Engineer: A glycine, with no side chain, leaves an opening in the middle of this helical site. The target is an HPt domain-containing protein from Pezizomycotina: MDDDEEEREFSKSIVFGFFEQAEQTFEEMKEALDKSDLAALASLGHFLKGSSATLGLTKVKDSCERIQHFGQKKDESGTVDEPDAAVCLKRIRETLKEVKEQYQEVEGVLRKFYA

The starting binder is a nanobody, numbered sequentially: QVQLVESGGGLVQAGDSLRLSCAASGRTFHLLASGWFRQALGKEREFVAVIRRVDGYTYYTDSVKGRFTISRDNAKNTVYLQMNSLKPEDTAVYYCARIENLLNLRGREPEDYDYWGQGTQVTVSS

Backbone model:
């Protein structure tokens, strides 16, 4: 029915909006890492965590939360300080690789679903 | 961190055309949809049109269908409202608005929008 097609097109627009937001955020994270900008990395992690939570993408959300915590100079849990910025940046670099892989897996599934 | 500036308003005669522009600046890459609303003196702000960035979907309120066209230029971070065959009833302050929140991409209600311009006056005399 037209209503079912409209609702599916709407859900597709949400998912593809997320793809656009995620890919741009990853590029900004790469640039922030090159500049050692922990505050920017915390902000970017927080943003993508929220977008990922909207779609129920738990692995991506949790990895973005870890990036947020490391950018705030905290440990993975966000409750213990990690004052060494170099350690925080290394952990963010490792986590960014993980979240890109998690994202690519989900992107492939979702693109096939909406193809 | 997003600023929206409308331009192109003015005083015109019934039957004339106007083109409104809305330029966005700041951190704009997360913006997913753009809309126009209008508010006539003594009335509530009402939806006019919306365009989604990802798929180009557009939707218009009934009273402007066939006369108004919403469009975008992503390179300039600018959204337009082409208003043809203007009527005195179209007299209002026109506001542009943008959506960042994925859950609000329907864009039919003011509450769906995260950023608003200050408005531009359109006056159509008979």
């Amino acid at each position: 029915m037209d209503d079912d097609e409209e609702e599916r097109e709407f859900s597709k627009s949400i998912v593809f909006g997320f793809f656009e937001q995620a890919e741009q955020t990853f590029e900004e994270m790469k640039e922030a890492l090159d500049k050692s900008d922990l505050a920017a990395l915390a902000s970017l992690g927080h943003f993508l965590k929220g977008s990922s939570a909207t779609l129920g993408l738990t692995k991506v959300k949790d990895s973005c939360e870890r990036i947020q915590h490391f950018g705030q100079k905290k440990d993975e849990s966000g409750t213990v300080d990690e004052p060494d910025a170099a350690v925080c940046l290394k952990r963010i670099r490792e986590t960014l690789k993980e979240v890109k892989e998690q994202y690519q897996e989900v992107e492939g599934v979702l693109r096939k679903f909406y193809a | 961190q997003v600023q929206l500036v409308e331009s192109g308003g003015g005083l015109v005669q019934a039957g004339d055309s106007l083109r409104l522009s809305c330029a966005a600046s700041g951190r704009t890459f997360h913006l997913l949809a753009s809309g126009w609303f209008r508010q006539a003196l003594g009335k509530e702000r009402e939806f006019v049109a919306v365009i989604r960035r990802v798929d180009g979907y557009t939707y218009y309120t009934d009273s402007v269908k066939g006369r108004f066209t919403i469009s975008r230029d992503n390179a300039k971070n600018t959204v337009y409202l082409q208003m043809n065959s203007l009527k005195p009833e179209d007299t209002a302050v026109y506001y542009c608005a943008r959506i960042e929140n994925l859950l609000n991409l329907r864009g039919r209600e003011p509450e769906d929008y995260d950023y608003w311009g200050q408005g531009t006056q359109v006056t159509v005399s008979s």

Analyst: That glycine is the target's Gly17. All structures and binding effects here are computed, not measured.

Engineer: How do the binder substitutions p.Phe29Tyr, p.Leu32Glu, p.Leu102Ile and p.Arg106Ser change binding?

Analyst: They sharply erode predicted binding, leaving no reliable pose. Originally, Leu32 in CDR1 and Leu102 in CDR3 both cover the target's Gly17 and Gln21. Burying a charge there could be costly, but no substitution is isolated.

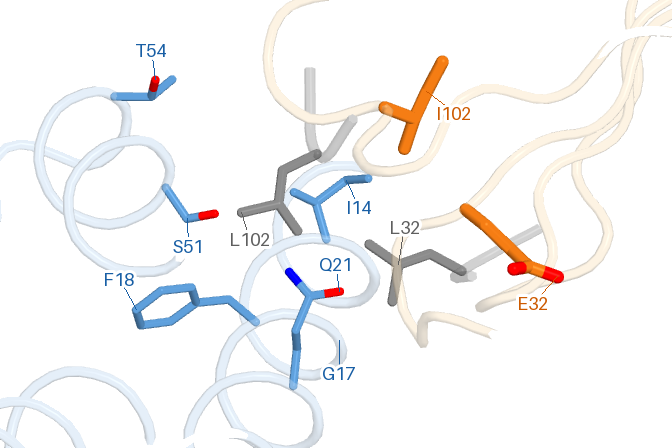
Binder substitutions p.Leu102Ile and p.Leu32Glu near target Gly17, Phe18 and Gln21, with old side chains gray, new ones orange and target residues blue. Here and below, any dashes link polar atoms that lie close in one sampled model; some don't hold up in repeat predictions, and the text doesn't count them.

Engineer: What do p.Phe29Leu, p.Val54Ser, p.Leu102Phe and p.Arg106Phe do to affinity?

Analyst: They greatly reduce predicted affinity, and the pose becomes uncertain. Arg106 normally pairs with the target's Glu7, which phenylalanine cannot do.

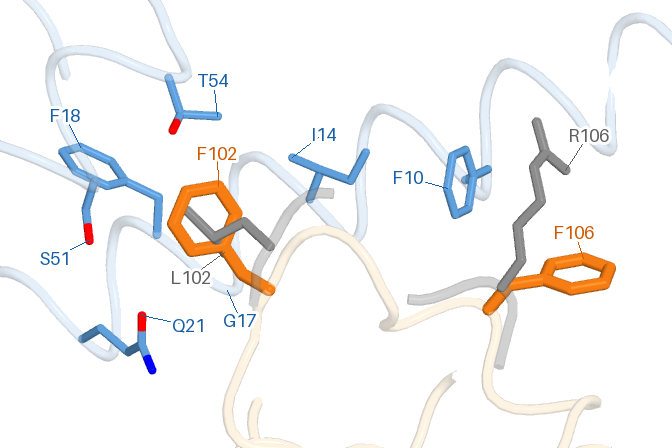
p.Leu102Phe and p.Arg106Phe near target Phe10, Ile14 and Phe18.

Engineer: True or false: p.Val54Ser and p.Leu102Phe alone weaken binding.

Analyst: True, modelled binding weakens. In CDR2, Ser54 only grazes the target's Phe16, where valine rested. Phe102 reaches the target's Thr54 and Leu55 but leaves Gly17 and Gln21, while binder Leu105 loses Phe10 and Ile14. The ring may displace its loop.

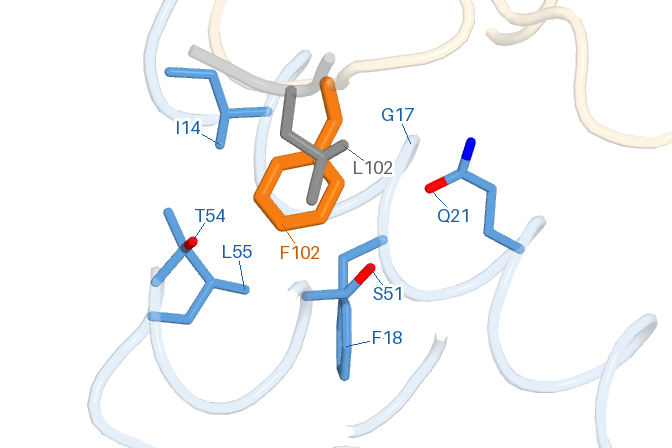
p.Leu102Phe among target Ile14, Phe18, Ser51, Thr54 and Leu55.

Engineer: p.Val54Ser, p.Glu100Ala, p.Leu105Ala and p.Arg106Leu: good idea or bad?

Analyst: Bad; predicted binding plunges, with no dependable pose. The original side chains cover the target's Phe16, Phe47, Ile14 and Phe10, so trimming them probably sacrifices hydrophobic contact.

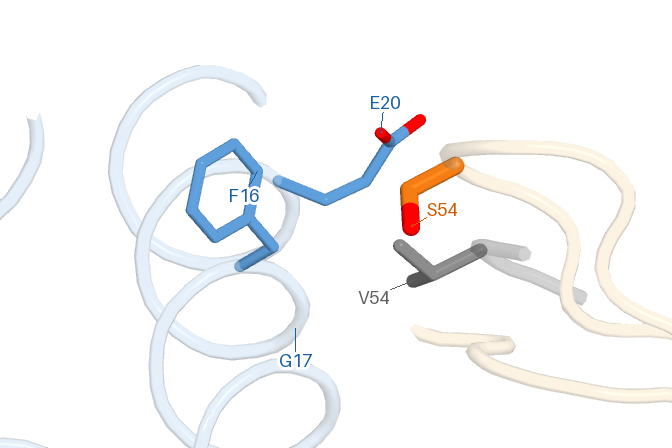
p.Val54Ser near target Phe16, Gly17 and Glu20.

Engineer: Statement: p.His30Lys and p.Leu103Gln would impair recognition. True?

Analyst: Not true; predicted recognition improves, making this candidate the baseline. Lys30 keeps histidine's backbone hydrogen bond to the target's Gln21 and its contact with Phe47. Gln103 still meets Thr54. Binder Arg27 trades Glu28 for Ser43, but the contacts don't explain the gain.

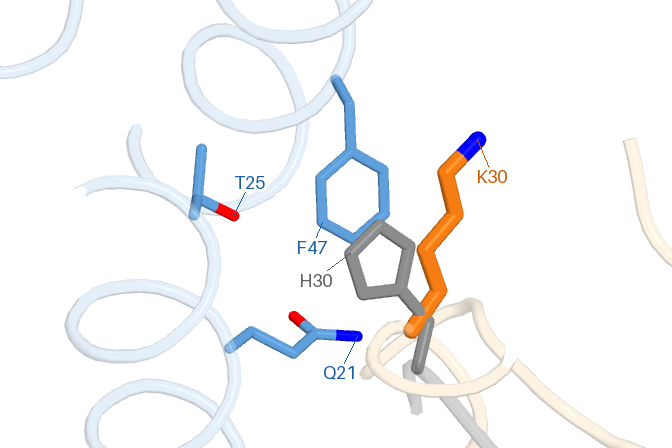
p.His30Lys near target Gln21, Thr25 and Phe47.

Engineer: Explain briefly how p.Arg27Lys and p.Leu32Asp change binding.

Analyst: They severely erode predicted binding, and no convincing pose emerges. Arg27 was hydrogen-bonding to the target's Ser43, while aspartate brings charge to leucine's spot against Gly17. Either could matter.

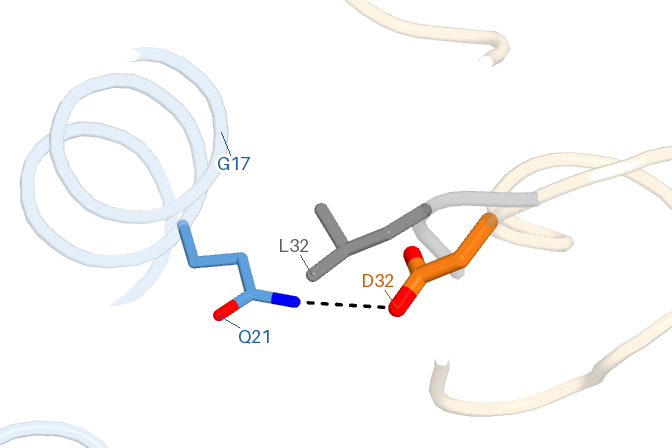
p.Leu32Asp near target Gly17 and Gln21.

Engineer: What about affinity with p.Arg53Lys, p.Val54Phe, p.Gln103Leu and p.Leu105Ile?

Analyst: Predicted affinity rises, and all four enter the baseline. Lys53 keeps the salt bridge to the target's Glu20 and now lies against it. Phe54 extends from Phe16 to Ser13 and Gly17, plausibly filling the space above the glycine. Leu103 keeps Thr54, and Ile105 shifts from Phe10 and Ile14 to Ser13. Credit can't be divided.

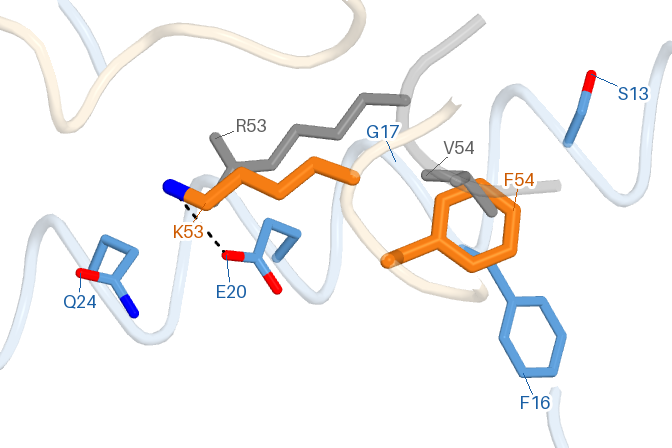
p.Val54Phe and p.Arg53Lys near target Ser13, Phe16, Gly17 and Glu20.

Engineer: True or false: p.Lys30Asn, p.Phe54Ser, p.Leu102Pro and p.Arg106Leu weaken binding.

Analyst: True, predicted binding is much weaker, with no trustworthy pose. Serine cannot match Phe54's coverage, and proline may distort CDR3 where Leu102 meets the target's Phe18.

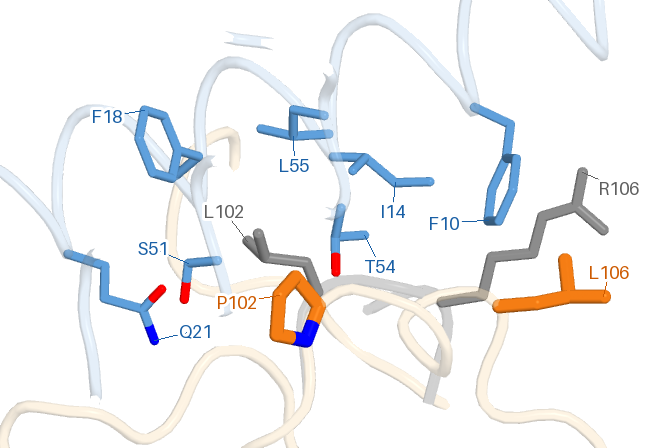
p.Leu102Pro and p.Arg106Leu near target Phe10, Phe18 and Gln21.

Engineer: Are p.Phe29Arg and p.Lys53His a good idea?

Analyst: No; predicted binding drops steeply. Arg29 gives up phenylalanine's contacts with the target's Leu44 and Phe47 but forms salt bridges to Glu28 and Glu31. His53, shorter and mostly neutral, loses Glu20, which may outweigh them.

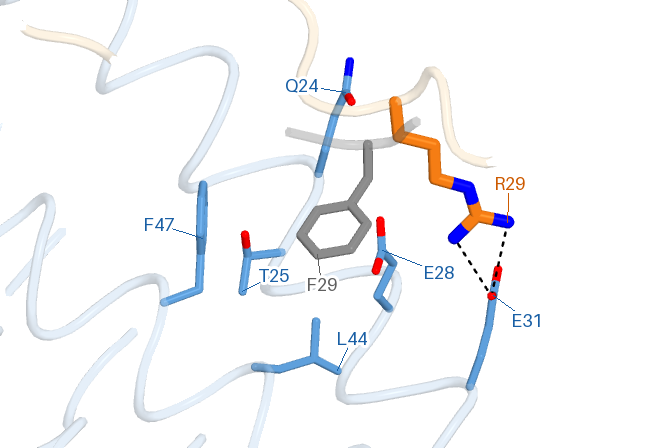
p.Phe29Arg near target Glu28, Glu31, Leu44 and Phe47.

Engineer: p.Phe29Arg with p.Gly56Asp would impair recognition. True?

Analyst: True, predicted recognition suffers badly. Arg29 makes the same salt bridges, and position 56 has no lasting target contact before or after, so contacts don't explain it. Aspartate might strain CDR2 or repel this acidic target.

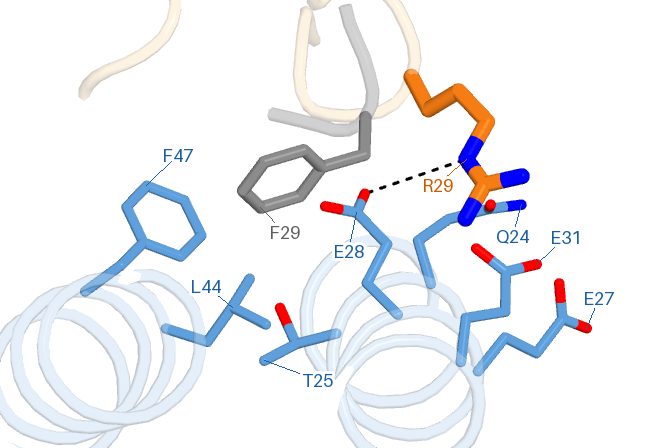
p.Phe29Arg near target Gln24, Glu27, Glu28 and Glu31.

Engineer: How does p.Phe29Arg with p.Lys30His change binding?

Analyst: It boosts predicted binding, giving a new baseline. Arg29 hydrogen-bonds to the target's Gln24 and pairs with Glu31, while the restored His30 holds Gln21 and Phe47. Binder Arg27 gains Thr25 and Glu28. Arginine's earlier setbacks may reflect its partner substitutions, or it may need His30 alongside.

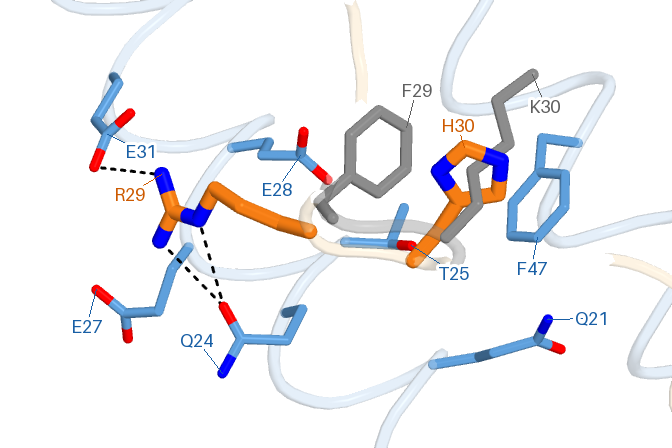
p.Phe29Arg and p.Lys30His near target Gln21, Gln24, Glu31 and Phe47.

Engineer: What do p.Arg27Lys and p.Leu32Phe do to affinity?

Analyst: They cut predicted affinity sharply, leaving the pose unresolved. Arg27 spans the target's Thr25, Glu28, Leu44 and Phe47; lysine keeps the charge but lacks the flat, hydrogen-bonding tip. Phe32 may also crowd Gly17 and Gln21.

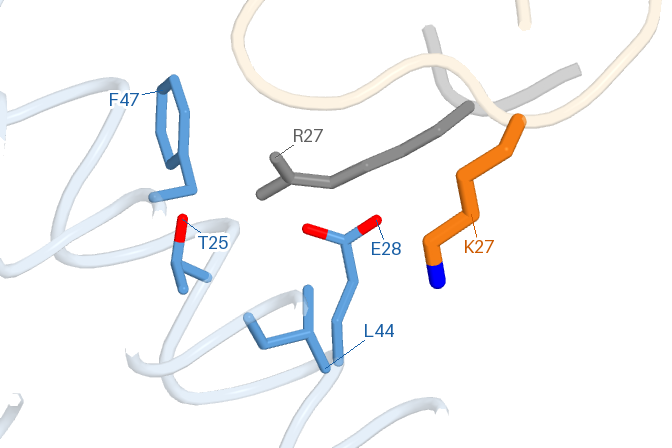
p.Arg27Lys, laid onto the baseline's pose, near target Thr25, Glu28, Leu44 and Phe47.

Engineer: True or false: p.Arg52Asp and p.Leu102Pro make a weaker binder.

Analyst: True, far weaker in the predictions. Pro102 keeps the target's Phe18 and Gln21 but loses Gly17, Ser51 and Thr54, and binder Arg27 loosens too. Arg52 only brushed Glu9 and Ser13; aspartate makes no lasting contact and may be repelled by Glu9.

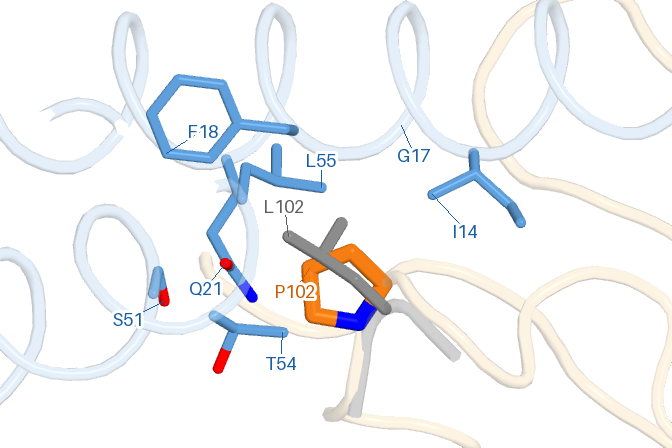
p.Leu102Pro near target Gly17, Phe18, Gln21, Ser51 and Thr54.

Engineer: p.Phe54Val and p.Ile105Val: good or bad for binding?

Analyst: Bad; predicted binding drops. Val54 keeps the target's Ser13 and Phe16 but misses Gly17, while Val105 keeps Phe10 but misses Ser13. Both stay hydrophobic, suggesting that reach matters too.

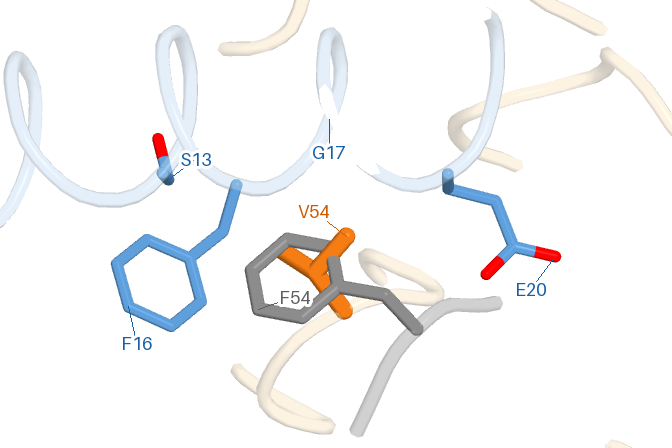
p.Phe54Val near target Ser13, Phe16 and Gly17.

Engineer: Statement: p.Arg27His, p.Arg29His, p.Leu103Phe and p.Ile105Asp would impair recognition. True?

Analyst: True, predicted recognition is severely impaired, with no credible pose. Histidines are poor replacements in the salt bridges to the target's Glu28 and Glu31, and Asp105 brings charge toward Phe10. Both are plausible costs.

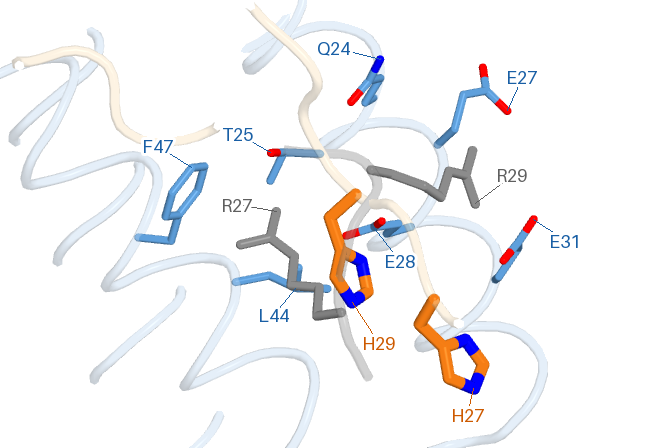
p.Arg29His and p.Arg27His near target Gln24, Glu28 and Glu31.

Engineer: How do p.Arg27Asn and p.Lys53Arg change binding?

Analyst: They greatly erode predicted binding. Arg53 preserves the salt bridge to the target's Glu20, whereas Asn27 only skims Glu28 and loses Thr25, Leu44 and Phe47. Binder His30 picks up Thr25 and Glu28, apparently without compensating. Position 27 is the likelier cause.

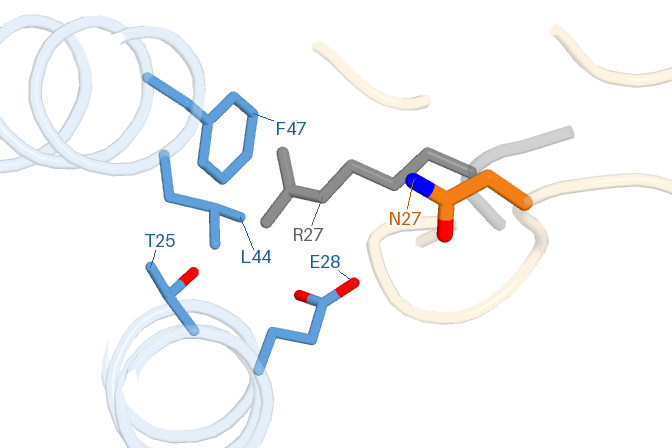
p.Arg27Asn near target Thr25, Glu28, Leu44 and Phe47.

Engineer: What happens to affinity with p.Arg27Asn, p.Arg29Gln, p.Glu100Pro and p.Ile105Leu?

Analyst: Predicted affinity falls steeply, and the pose is uncertain. Neutral amides replace both arginines facing the target's Glu28 and Glu31, and proline may disturb Glu100's backbone hydrogen bond to Gln21.

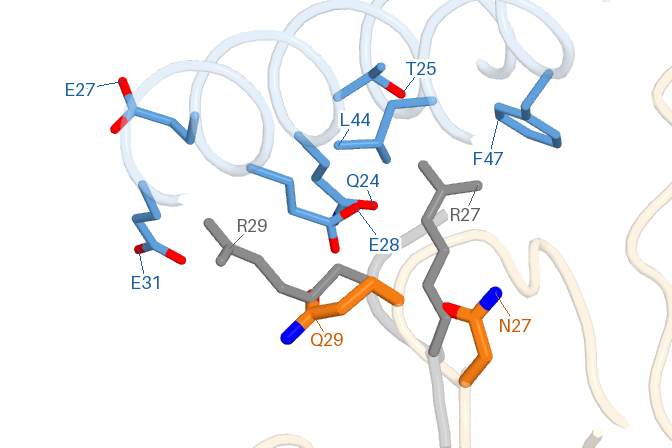
p.Arg29Gln and p.Arg27Asn near target Gln24, Glu28 and Glu31.

Engineer: Which design is best overall?

Analyst: The one carrying p.Phe29Arg, p.Arg53Lys, p.Val54Phe and p.Leu105Ile, with a confidently modelled interface and predicted binding far better than the start: QVQLVESGGGLVQAGDSLRLSCAASGRTRHLLASGWFRQALGKEREFVAVIRKFDGYTYYTDSVKGRFTISRDNAKNTVYLQMNSLKPEDTAVYYCARIENLLNIRGREPEDYDYWGQGTQVTVSS

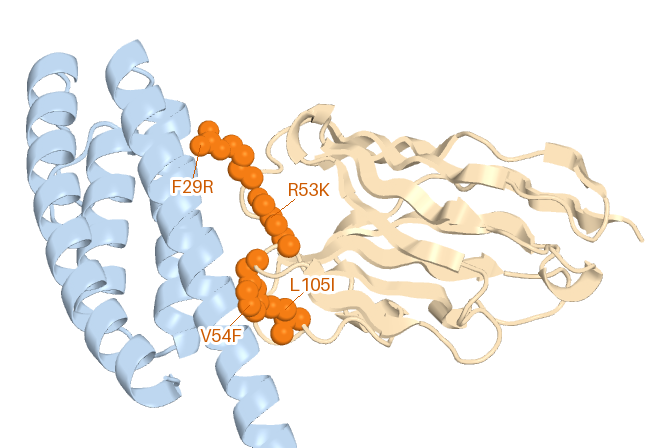
The final complex, with the target pale blue, the binder pale orange and side chains that differ from the start as orange spheres.

Engineer: What does this target want from a binder?

Analyst: The predictions favor long, positive side chains at the acidic edge: binder Arg27, Arg29 and Lys53 against the target's Glu28, Glu31 and Glu20. Around the target's Gly17 they favor hydrophobic cover, with leucines at 32 and 102 and phenylalanine at 54. Binder His30 and Glu100 make backbone hydrogen bonds to Gln21 and contact Phe47, while Ile105 and Arg106 cover Phe10.

They disfavor added acidic residues, prolines in CDR3, small side chains at 54, and replacing Arg27, Leu32 or Leu102. Because substitutions always come in groups here, each single-position preference remains an inference.